# Substitutions in a minibinder against a Methanocella DUF1992 protein

A tryptophan on a helix of the target, a DUF1992 domain-containing protein from Methanocella, sits among several side chains of a 92-residue helical minibinder. Every structure and outcome here is computed, and no binding has been measured.

Target sequence: MSDEKLSKYERENLLLKLDKEFAFAGATIPPELEADGGRIPLRAFVFEMSKKRGRLTPEDIAEVDRVISAVKRKRREIIDRISREEMAKSEAQALYAEARGLDRALDTLYNAPMPKPSIKEEANRAKMEDGRRWLNLMRKVYSGEEKRKRD

Starting binder, the first working design: SEEDLVRLLRAMIKALKAQGMSLEGFYNYVKDIIKFWKSLIKELEALEREVGIKNPKLMKRIRDTKAQKKEDEDLYPLLTKLLKIAKERGIS

The predicted pose of the binder on its target:
């Protein structure tokens, strides 16, 4: 178990990683979230809402919104602690892992009211990528001609 | 200058032809893709209103799609001008 203190460089690196929106690959959702004097069964709730995706009742949506708010508050607390507190590297890694798990929970909860991805949505993304490729090709032609004029 | 536009036109035709596309075909493609972006933005904004929760990923998709539409729209006047020159001069 490392008792080494978190360096300034390591602190900045952890905060930079957490600043990347929804960078949570491999993160474990905390089983519970303590908020406002109570305990939310976060992992179970997230799982149940993911099962209902696209079919949430208005009551479900209100609960999702409440839980999102609680998760965001806890995440801010973790960021503040990493930013301001002197701590061991092991403590910082634990807080970082917790924040990443909260980010994974947020991703699922934000998606729960939305319809499941469809073939139409995937076709639209493919069309967007194709259009971007064509546009990039023409921009390369244009910039090449602008460079030629200056030479 | 018009000479510069003709050189650009020939370079664009060459690049498009290498990919199996004509200048007129590409002009129509850009027109159709702008129409597609408008429709998609409208659908995404309607979805945002229906789901009742501010979704950061959906909001980003809307912003990014609007930015892409703007970029394509900015290209359109140049393509219109180049297509006119190509027609007037018989360049293909």
């Amino acid at each position: 178990m490392s008792d080494e203190k978190l360096s300034k460089y390591e602190r900045e690196n952890l905060l930079l990683k957490l600043d990347k929106e929804f960078a949570f690959a491999g993160a474990t959702i905390p089983p519970e979230l303590e908020a406002d004097g109570g305990r939310i069964p976060l992992r179970a709730f997230v799982f149940e809402m993911s099962k209902k995706r696209g079919r949430l009742t208005p009551e479900d949506i209100a609960e999702v919104d409440r839980v999102i708010s609680a998760v965001k508050r806890k995440r801010r607390e973790i960021i503040d602690r990493i930013s301001r507190e002197e701590m061991a590297k092991s403590e910082a890694q634990a807080l970082y892992a917790e924040a990443r798990g909260l980010d994974r929970a947020l991703d699922t909860l934000y998606n729960a009211p939305m319809p499941k991805p469809s073939i139409k949505e995937e076709a639209n993304r493919a069309k967007m990528e194709d259009g971007r490729r064509w546009l990039n090709l023409m921009r390369k032609v244009y910039s090449g001609e602008e460079k030629r004029k200056r030479d | 200058s018009e000479e510069d536009l003709v050189r650009l036109l020939r370079a664009m035709i060459k690049a498009l032809k290498a990919q199996g596309m004509s200048l007129e075909g590409f002009y129509n493609y850009v027109k159709d893709i702008i129409k597609f972006w408008k429709s998609l933005i409208k659908e995404l904004e309607a979805l945002e209103r229906e789901v009742g929760i501010k979704n950061p990923k959906l909001m980003k998709r809307i912003r990014d799609t609007k930015a892409q539409k703007k970029e394509d729209e900015d290209l359109y006047p140049l393509l219109t001008k180049l297509l006119k020159i190509a027609k007037e001069r018989g360049i293909s």

## A15R+L78K

Binder Ala15, in helix 1, grazes target Leu137, Met138 and Val141, while Leu78, in helix 3, rests on target Tyr142. How would you describe the impact of A15R+L78K on binding?

Strongly negative, by prediction. No reliable bound arrangement emerges, so the new contacts are unknown. Long, charged side chains probably suit this nonpolar surface poorly, though neither substitution can be blamed alone.

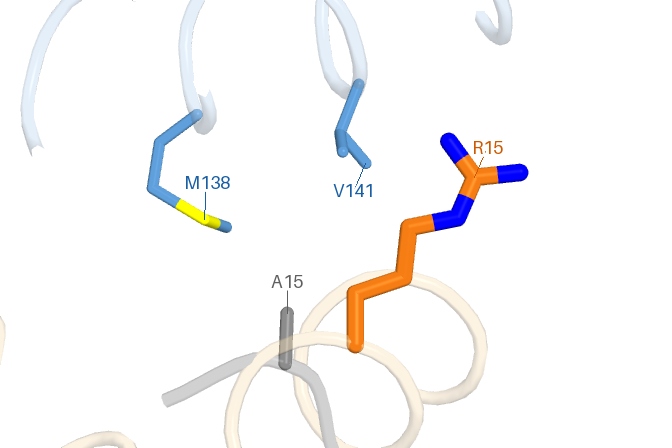
A15R near target Met138 and Val141, with the old side chain gray, the new one orange and target residues blue. Dashes in these pictures mark polar contacts in a single prediction; the text follows the consensus of the predictions, so the two can differ.

## L40V+L58V

Binder Leu40, in helix 2, brushes target Asn124 and Met128, and Leu58, in helix 3, just reaches target Met114. Does L40V+L58V gain or lose affinity?

It gains predicted affinity and becomes the working design. Val58 settles against target Met114, while Val40 has no consistent partner. Smaller side chains may let the helices fit closer, but their separate contributions are unknown.

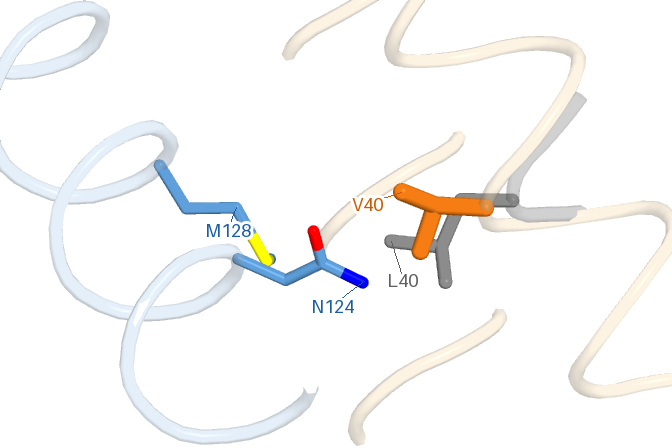
L40V near target Asn124 and Met128.

## F36S

Binder Phe36, in helix 2, lies across target Asn124, Lys127 and Met128. Could F36S cost the binder some grip?

Yes, the modelled grip loosens, so Phe36 stays. Serine hydrogen-bonds to target Lys127 and still touches Met128, but apparently cannot replace the ring's broad surface.

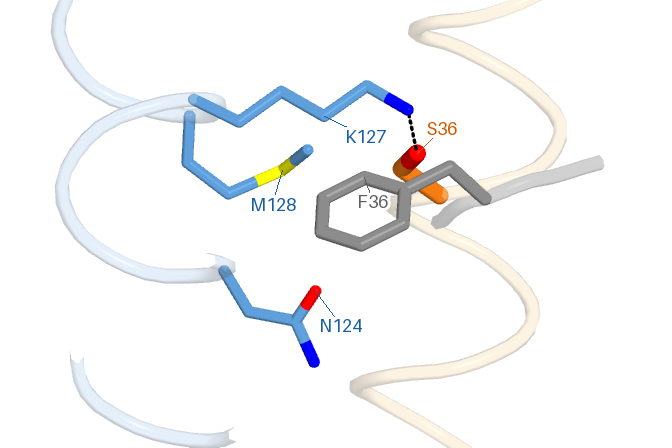
F36S with target Asn124, Lys127 and Met128.

## L75Y

Binder Leu75, in helix 3, touches target Met138. Would L75Y be expected to raise or lower binding?

Neither; predicted binding is about level, and Leu75 remains. Tyrosine extends the contact to target Leu135 and Tyr142, but binder Leu16 loses target Met138, perhaps offsetting the addition.

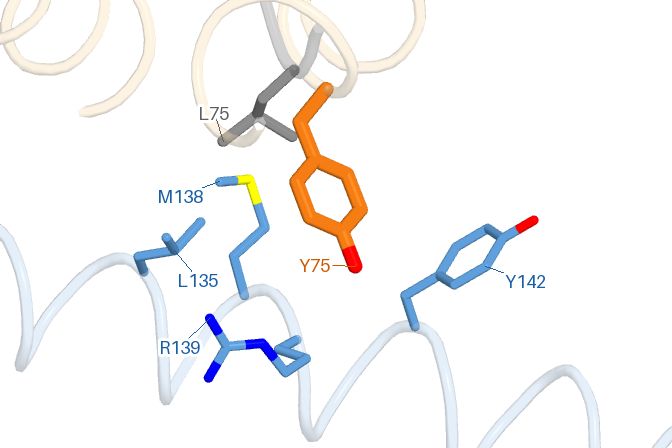
L75Y with target Leu135, Met138, Arg139 and Tyr142.

## E43D+N55Q

Binder Glu43, in helix 2, forms a salt bridge with target Lys120. Asn55, in the following loop, leans on target Tyr110 and hydrogen-bonds to its backbone. Does E43D+N55Q improve binding?

No, predicted binding is far worse, and the pair is dropped. The binder sits differently, with Asp43 lacking a stable partner and Gln55 against target Pro113. Each side chain changes by only one carbon, suggesting that reach matters for at least one of these polar contacts.

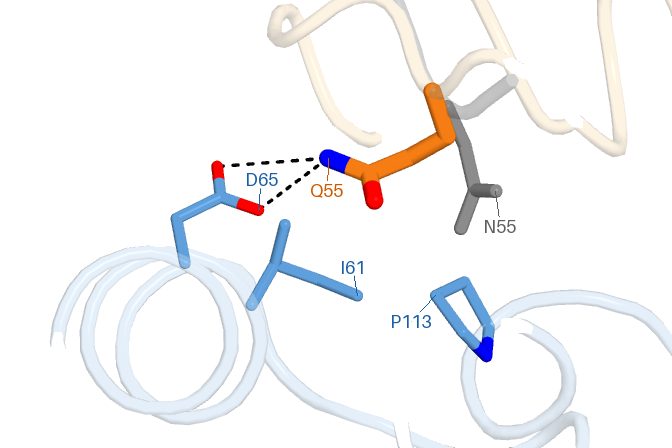
N55Q with target Ile61, Asp65 and Pro113, the old binder laid onto the new pose.

## F26M+E71R

Binder Phe26, in helix 2, meets target Trp134 and Met138. Glu71, in helix 3, touches target Leu135 and pairs with Arg139. What impact does F26M+E71R have?

A negative one is predicted, so neither is kept. Met26 retains both partners, whereas Arg71 keeps Leu135 but loses the salt bridge and approaches target Arg132. Charge repulsion, loss of the aromatic ring or both could be responsible.

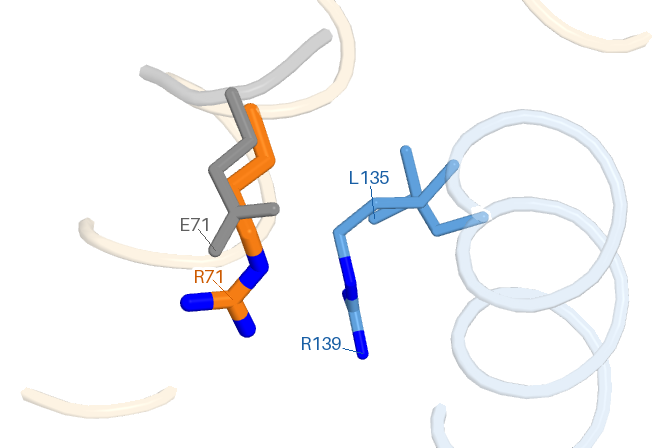
E71R beside target Leu135 and Arg139.

## D72F

Binder Asp72, in helix 3, lies against target Leu135. Compared with the working design, does D72F gain or lose affinity?

It gains computed affinity and is carried forward. Phenylalanine covers target Gly131 and Leu135, a nonpolar patch that probably favors a ring over a carboxylate. Elsewhere, binder Trp37 and Ser39 gain hydrogen bonds to target Asn124 and Lys120, respectively, while binder Glu43 loses its salt bridge.

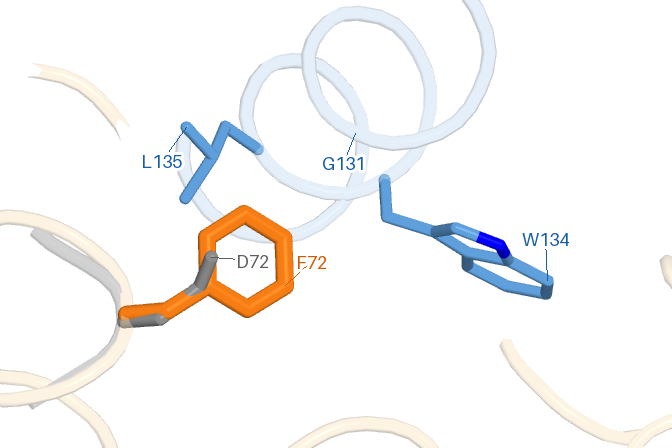
D72F with target Gly131, Trp134 and Leu135.

## I53L+V58K

Binder Ile53, in the loop, nestles among target Ile61, Val64, Asp65 and Tyr110, while binder Val58 now only skims target Met114. Could I53L+V58K weaken the grip?

Yes, the predicted grip loosens, and both are discarded. Leu53 keeps only Asp65, while Lys58 contacts Met114 and forms a salt bridge with target Glu121. Losing isoleucine's fit plausibly outweighs the new charge pair.

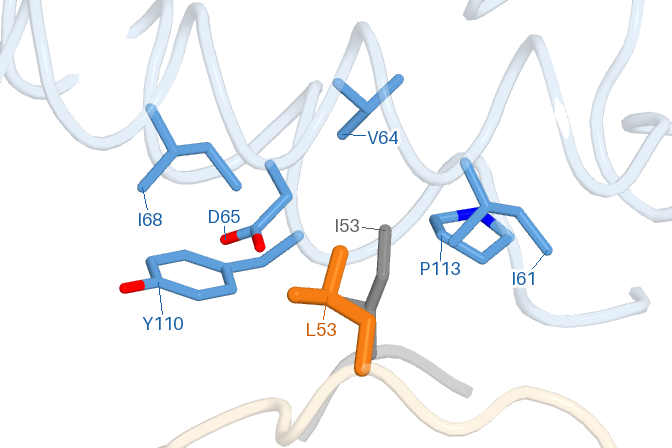
I53L with target Ile61, Val64, Asp65 and Tyr110.

## L16A+N55V

Binder Leu16, in helix 1, contacts target Trp134 and Met138, and binder Asn55 bonds to target Tyr110's backbone. Would L16A+N55V raise or lower binding?

Lower it, according to the prediction, so the working design stands. Ala16 scarcely reaches its partners, and Val55 touches target Tyr110 and Met114 without the hydrogen bond. Either loss could explain the decline.

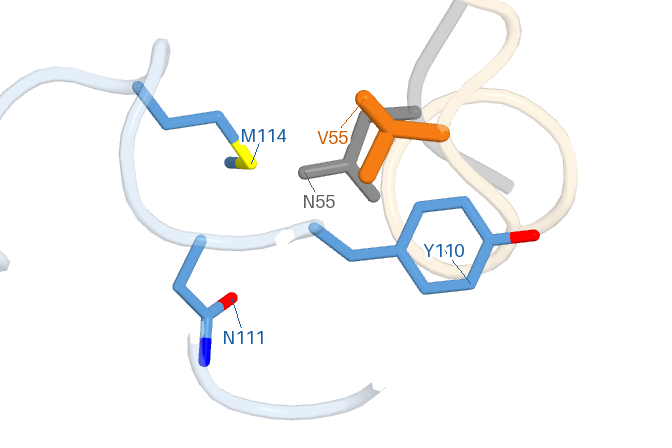
N55V with target Tyr110, Asn111 and Met114.

## T65V

Binder Thr65, in helix 3, hydrogen-bonds to target Asn124. Does T65V make it bind better?

No, modelled binding falls, and Thr65 stays. Valine touches target Met128 instead, and binder Trp37 and Ser39 also lose their hydrogen bonds. Since valine is about threonine's size, the hydroxyl probably supports this polar network.

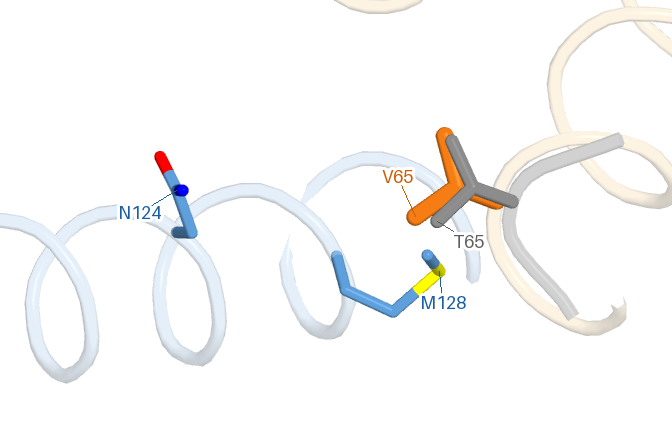
T65V beside target Asn124 and Met128.

## D4E

Binder Asp4, early in helix 1, rests against target Lys149. How would you describe the impact of D4E?

Negligible, by prediction, and Asp4 is retained. Glutamate keeps the same charge and partner, suggesting that this edge of the interface tolerates extra length.

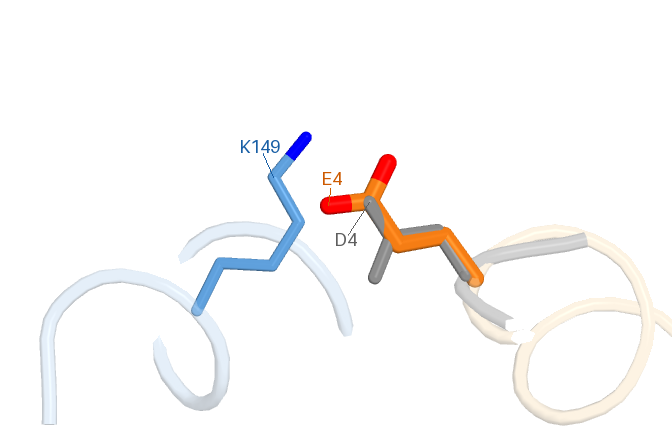
D4E beside target Lys149.

## L75H

Binder Leu75 now makes only glancing contact with target Met138. Does L75H gain or lose affinity?

Neither; predicted affinity is roughly conserved, and leucine stays. Histidine contacts target Met138 and hydrogen-bonds to Tyr142. As with tyrosine here, binder Leu16 loses Met138, so contacts may simply be traded.

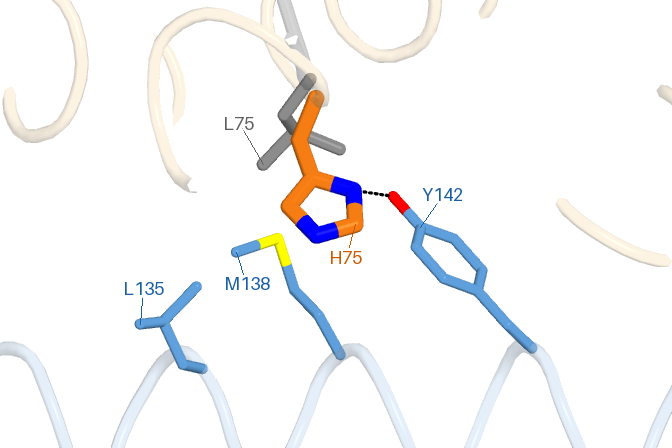
L75H with target Leu135, Met138 and Tyr142.

## Y29W+F72V

Binder Tyr29, in helix 2, adjoins target Trp134, and binder Phe72 covers target Gly131 and Leu135. Could Y29W+F72V cost some grip?

No, the computed grip stays much as before, and the working design is unchanged. Val72 keeps only Leu135, while Trp29 reaches both Gly131 and Trp134. One side chain's growth may compensate for the other's shrinkage.

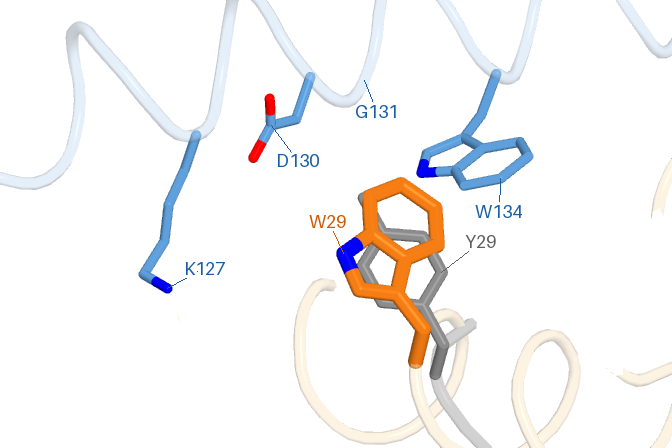
Y29W with target Lys127, Asp130, Gly131 and Trp134.

## K54H

Binder Lys54, in the loop, hardly reaches target Tyr110. Would K54H raise or lower binding?

It is expected to lower it, so lysine remains. Histidine's contact is just as faint. Binder Leu44 loses target Glu121, but the contacts offer no clear explanation.

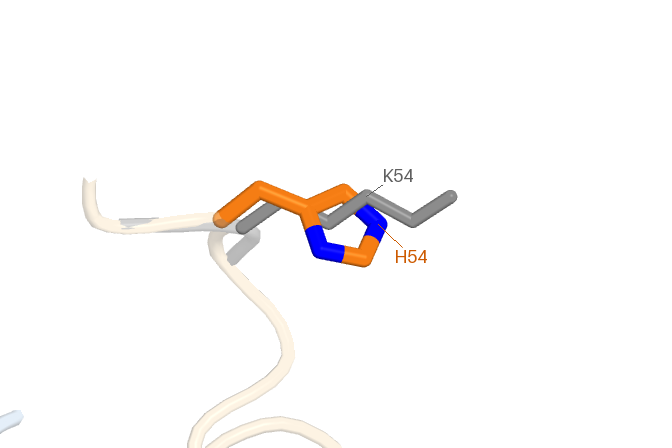
K54H, with no target residue near enough to draw.

## N55Y

Binder Asn55 holds target Tyr110 through close contact and a bond to its backbone. Does N55Y improve binding?

No, predicted binding weakens, and Asn55 stays. Tyrosine touches target Tyr110 and Pro113 without the hydrogen bond, and binder Ile53 loses target Val64, Asp65 and Tyr110. The bulky ring probably unseats the loop.

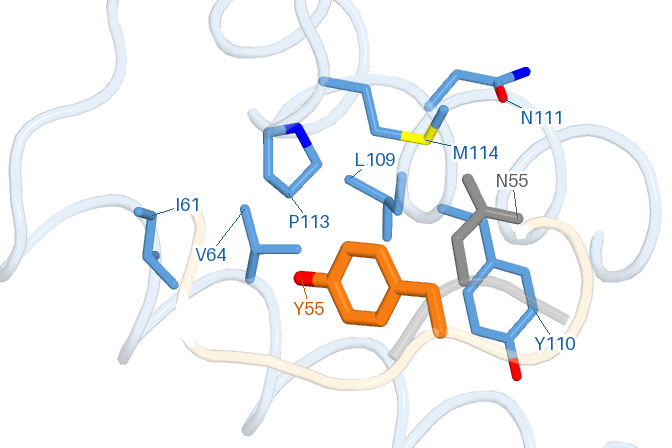
N55Y with target Val64, Tyr110, Pro113 and neighbors.

## S39K+Q68M

Binder Ser39, in helix 2, hydrogen-bonds to target Lys120. Gln68, in helix 3, bonds to the backbone of target Met128 and Arg132 and touches Gly131 and Leu135. What is the impact of S39K+Q68M?

Negative, as modelled, and neither is adopted. Lys39 finds no lasting partner, while Met68 occupies much the same surface without the backbone bonds. Lost hydrogen bonding is a likely cause, though the two effects cannot be separated.

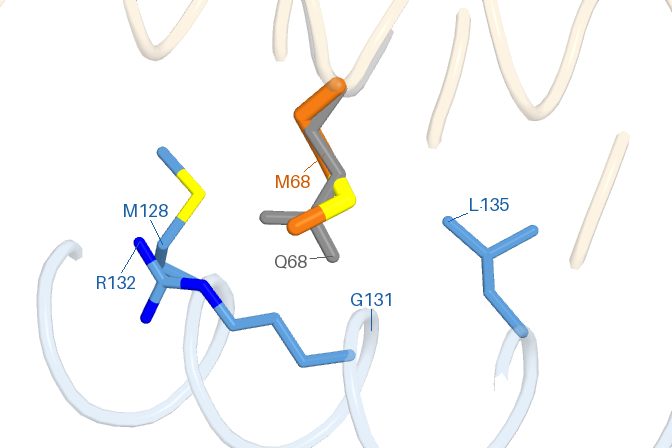
Q68M with target Met128, Gly131, Arg132 and Leu135.

## L40V+L58V+D72F and what the target favors

The best design carries L40V+L58V+D72F and is predicted to bind far better than the start.

Final sequence: SEEDLVRLLRAMIKALKAQGMSLEGFYNYVKDIIKFWKSVIKELEALEREVGIKNPKVMKRIRDTKAQKKEFEDLYPLLTKLLKIAKERGIS

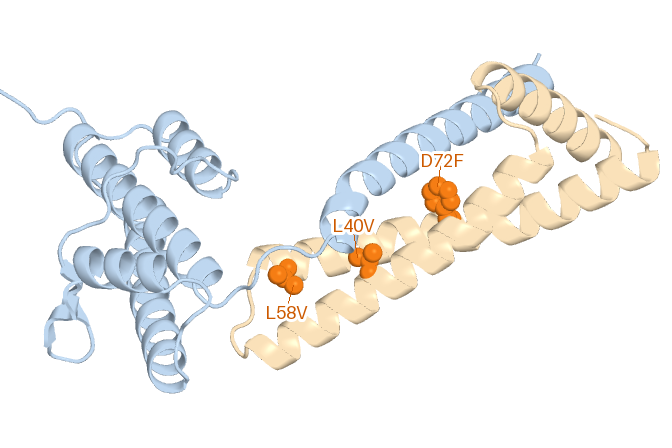
The final complex, with the target pale blue, the binder pale orange and side chains that differ from the start as orange spheres.

The predictions favor nonpolar cover around target Trp134 and Met138, supplied by binder residues including Leu16, Phe26 and Tyr29. They also favor binder Phe72 over target Gly131 and Leu135, a broad ring at binder position 36, and valines, tested together, at 40 and 58.

In the binder's loop, Ile53 appears to supply shape and Asn55 a bond to target Tyr110's backbone, while lysine outperforms histidine at 54. Along the helices, the predictions favor Thr65's hydroxyl and, less certainly, the polar contacts of binder Ser39, Glu43, Gln68 and Glu71.

Binder positions 4 and 75 tolerate the substitutions tried without predicted benefit. The changes to avoid appear to be placing charge against nonpolar patches, bringing positive side chains near the target's arginines, crowding the loop, and trading established hydrogen bonds for nonpolar contact alone.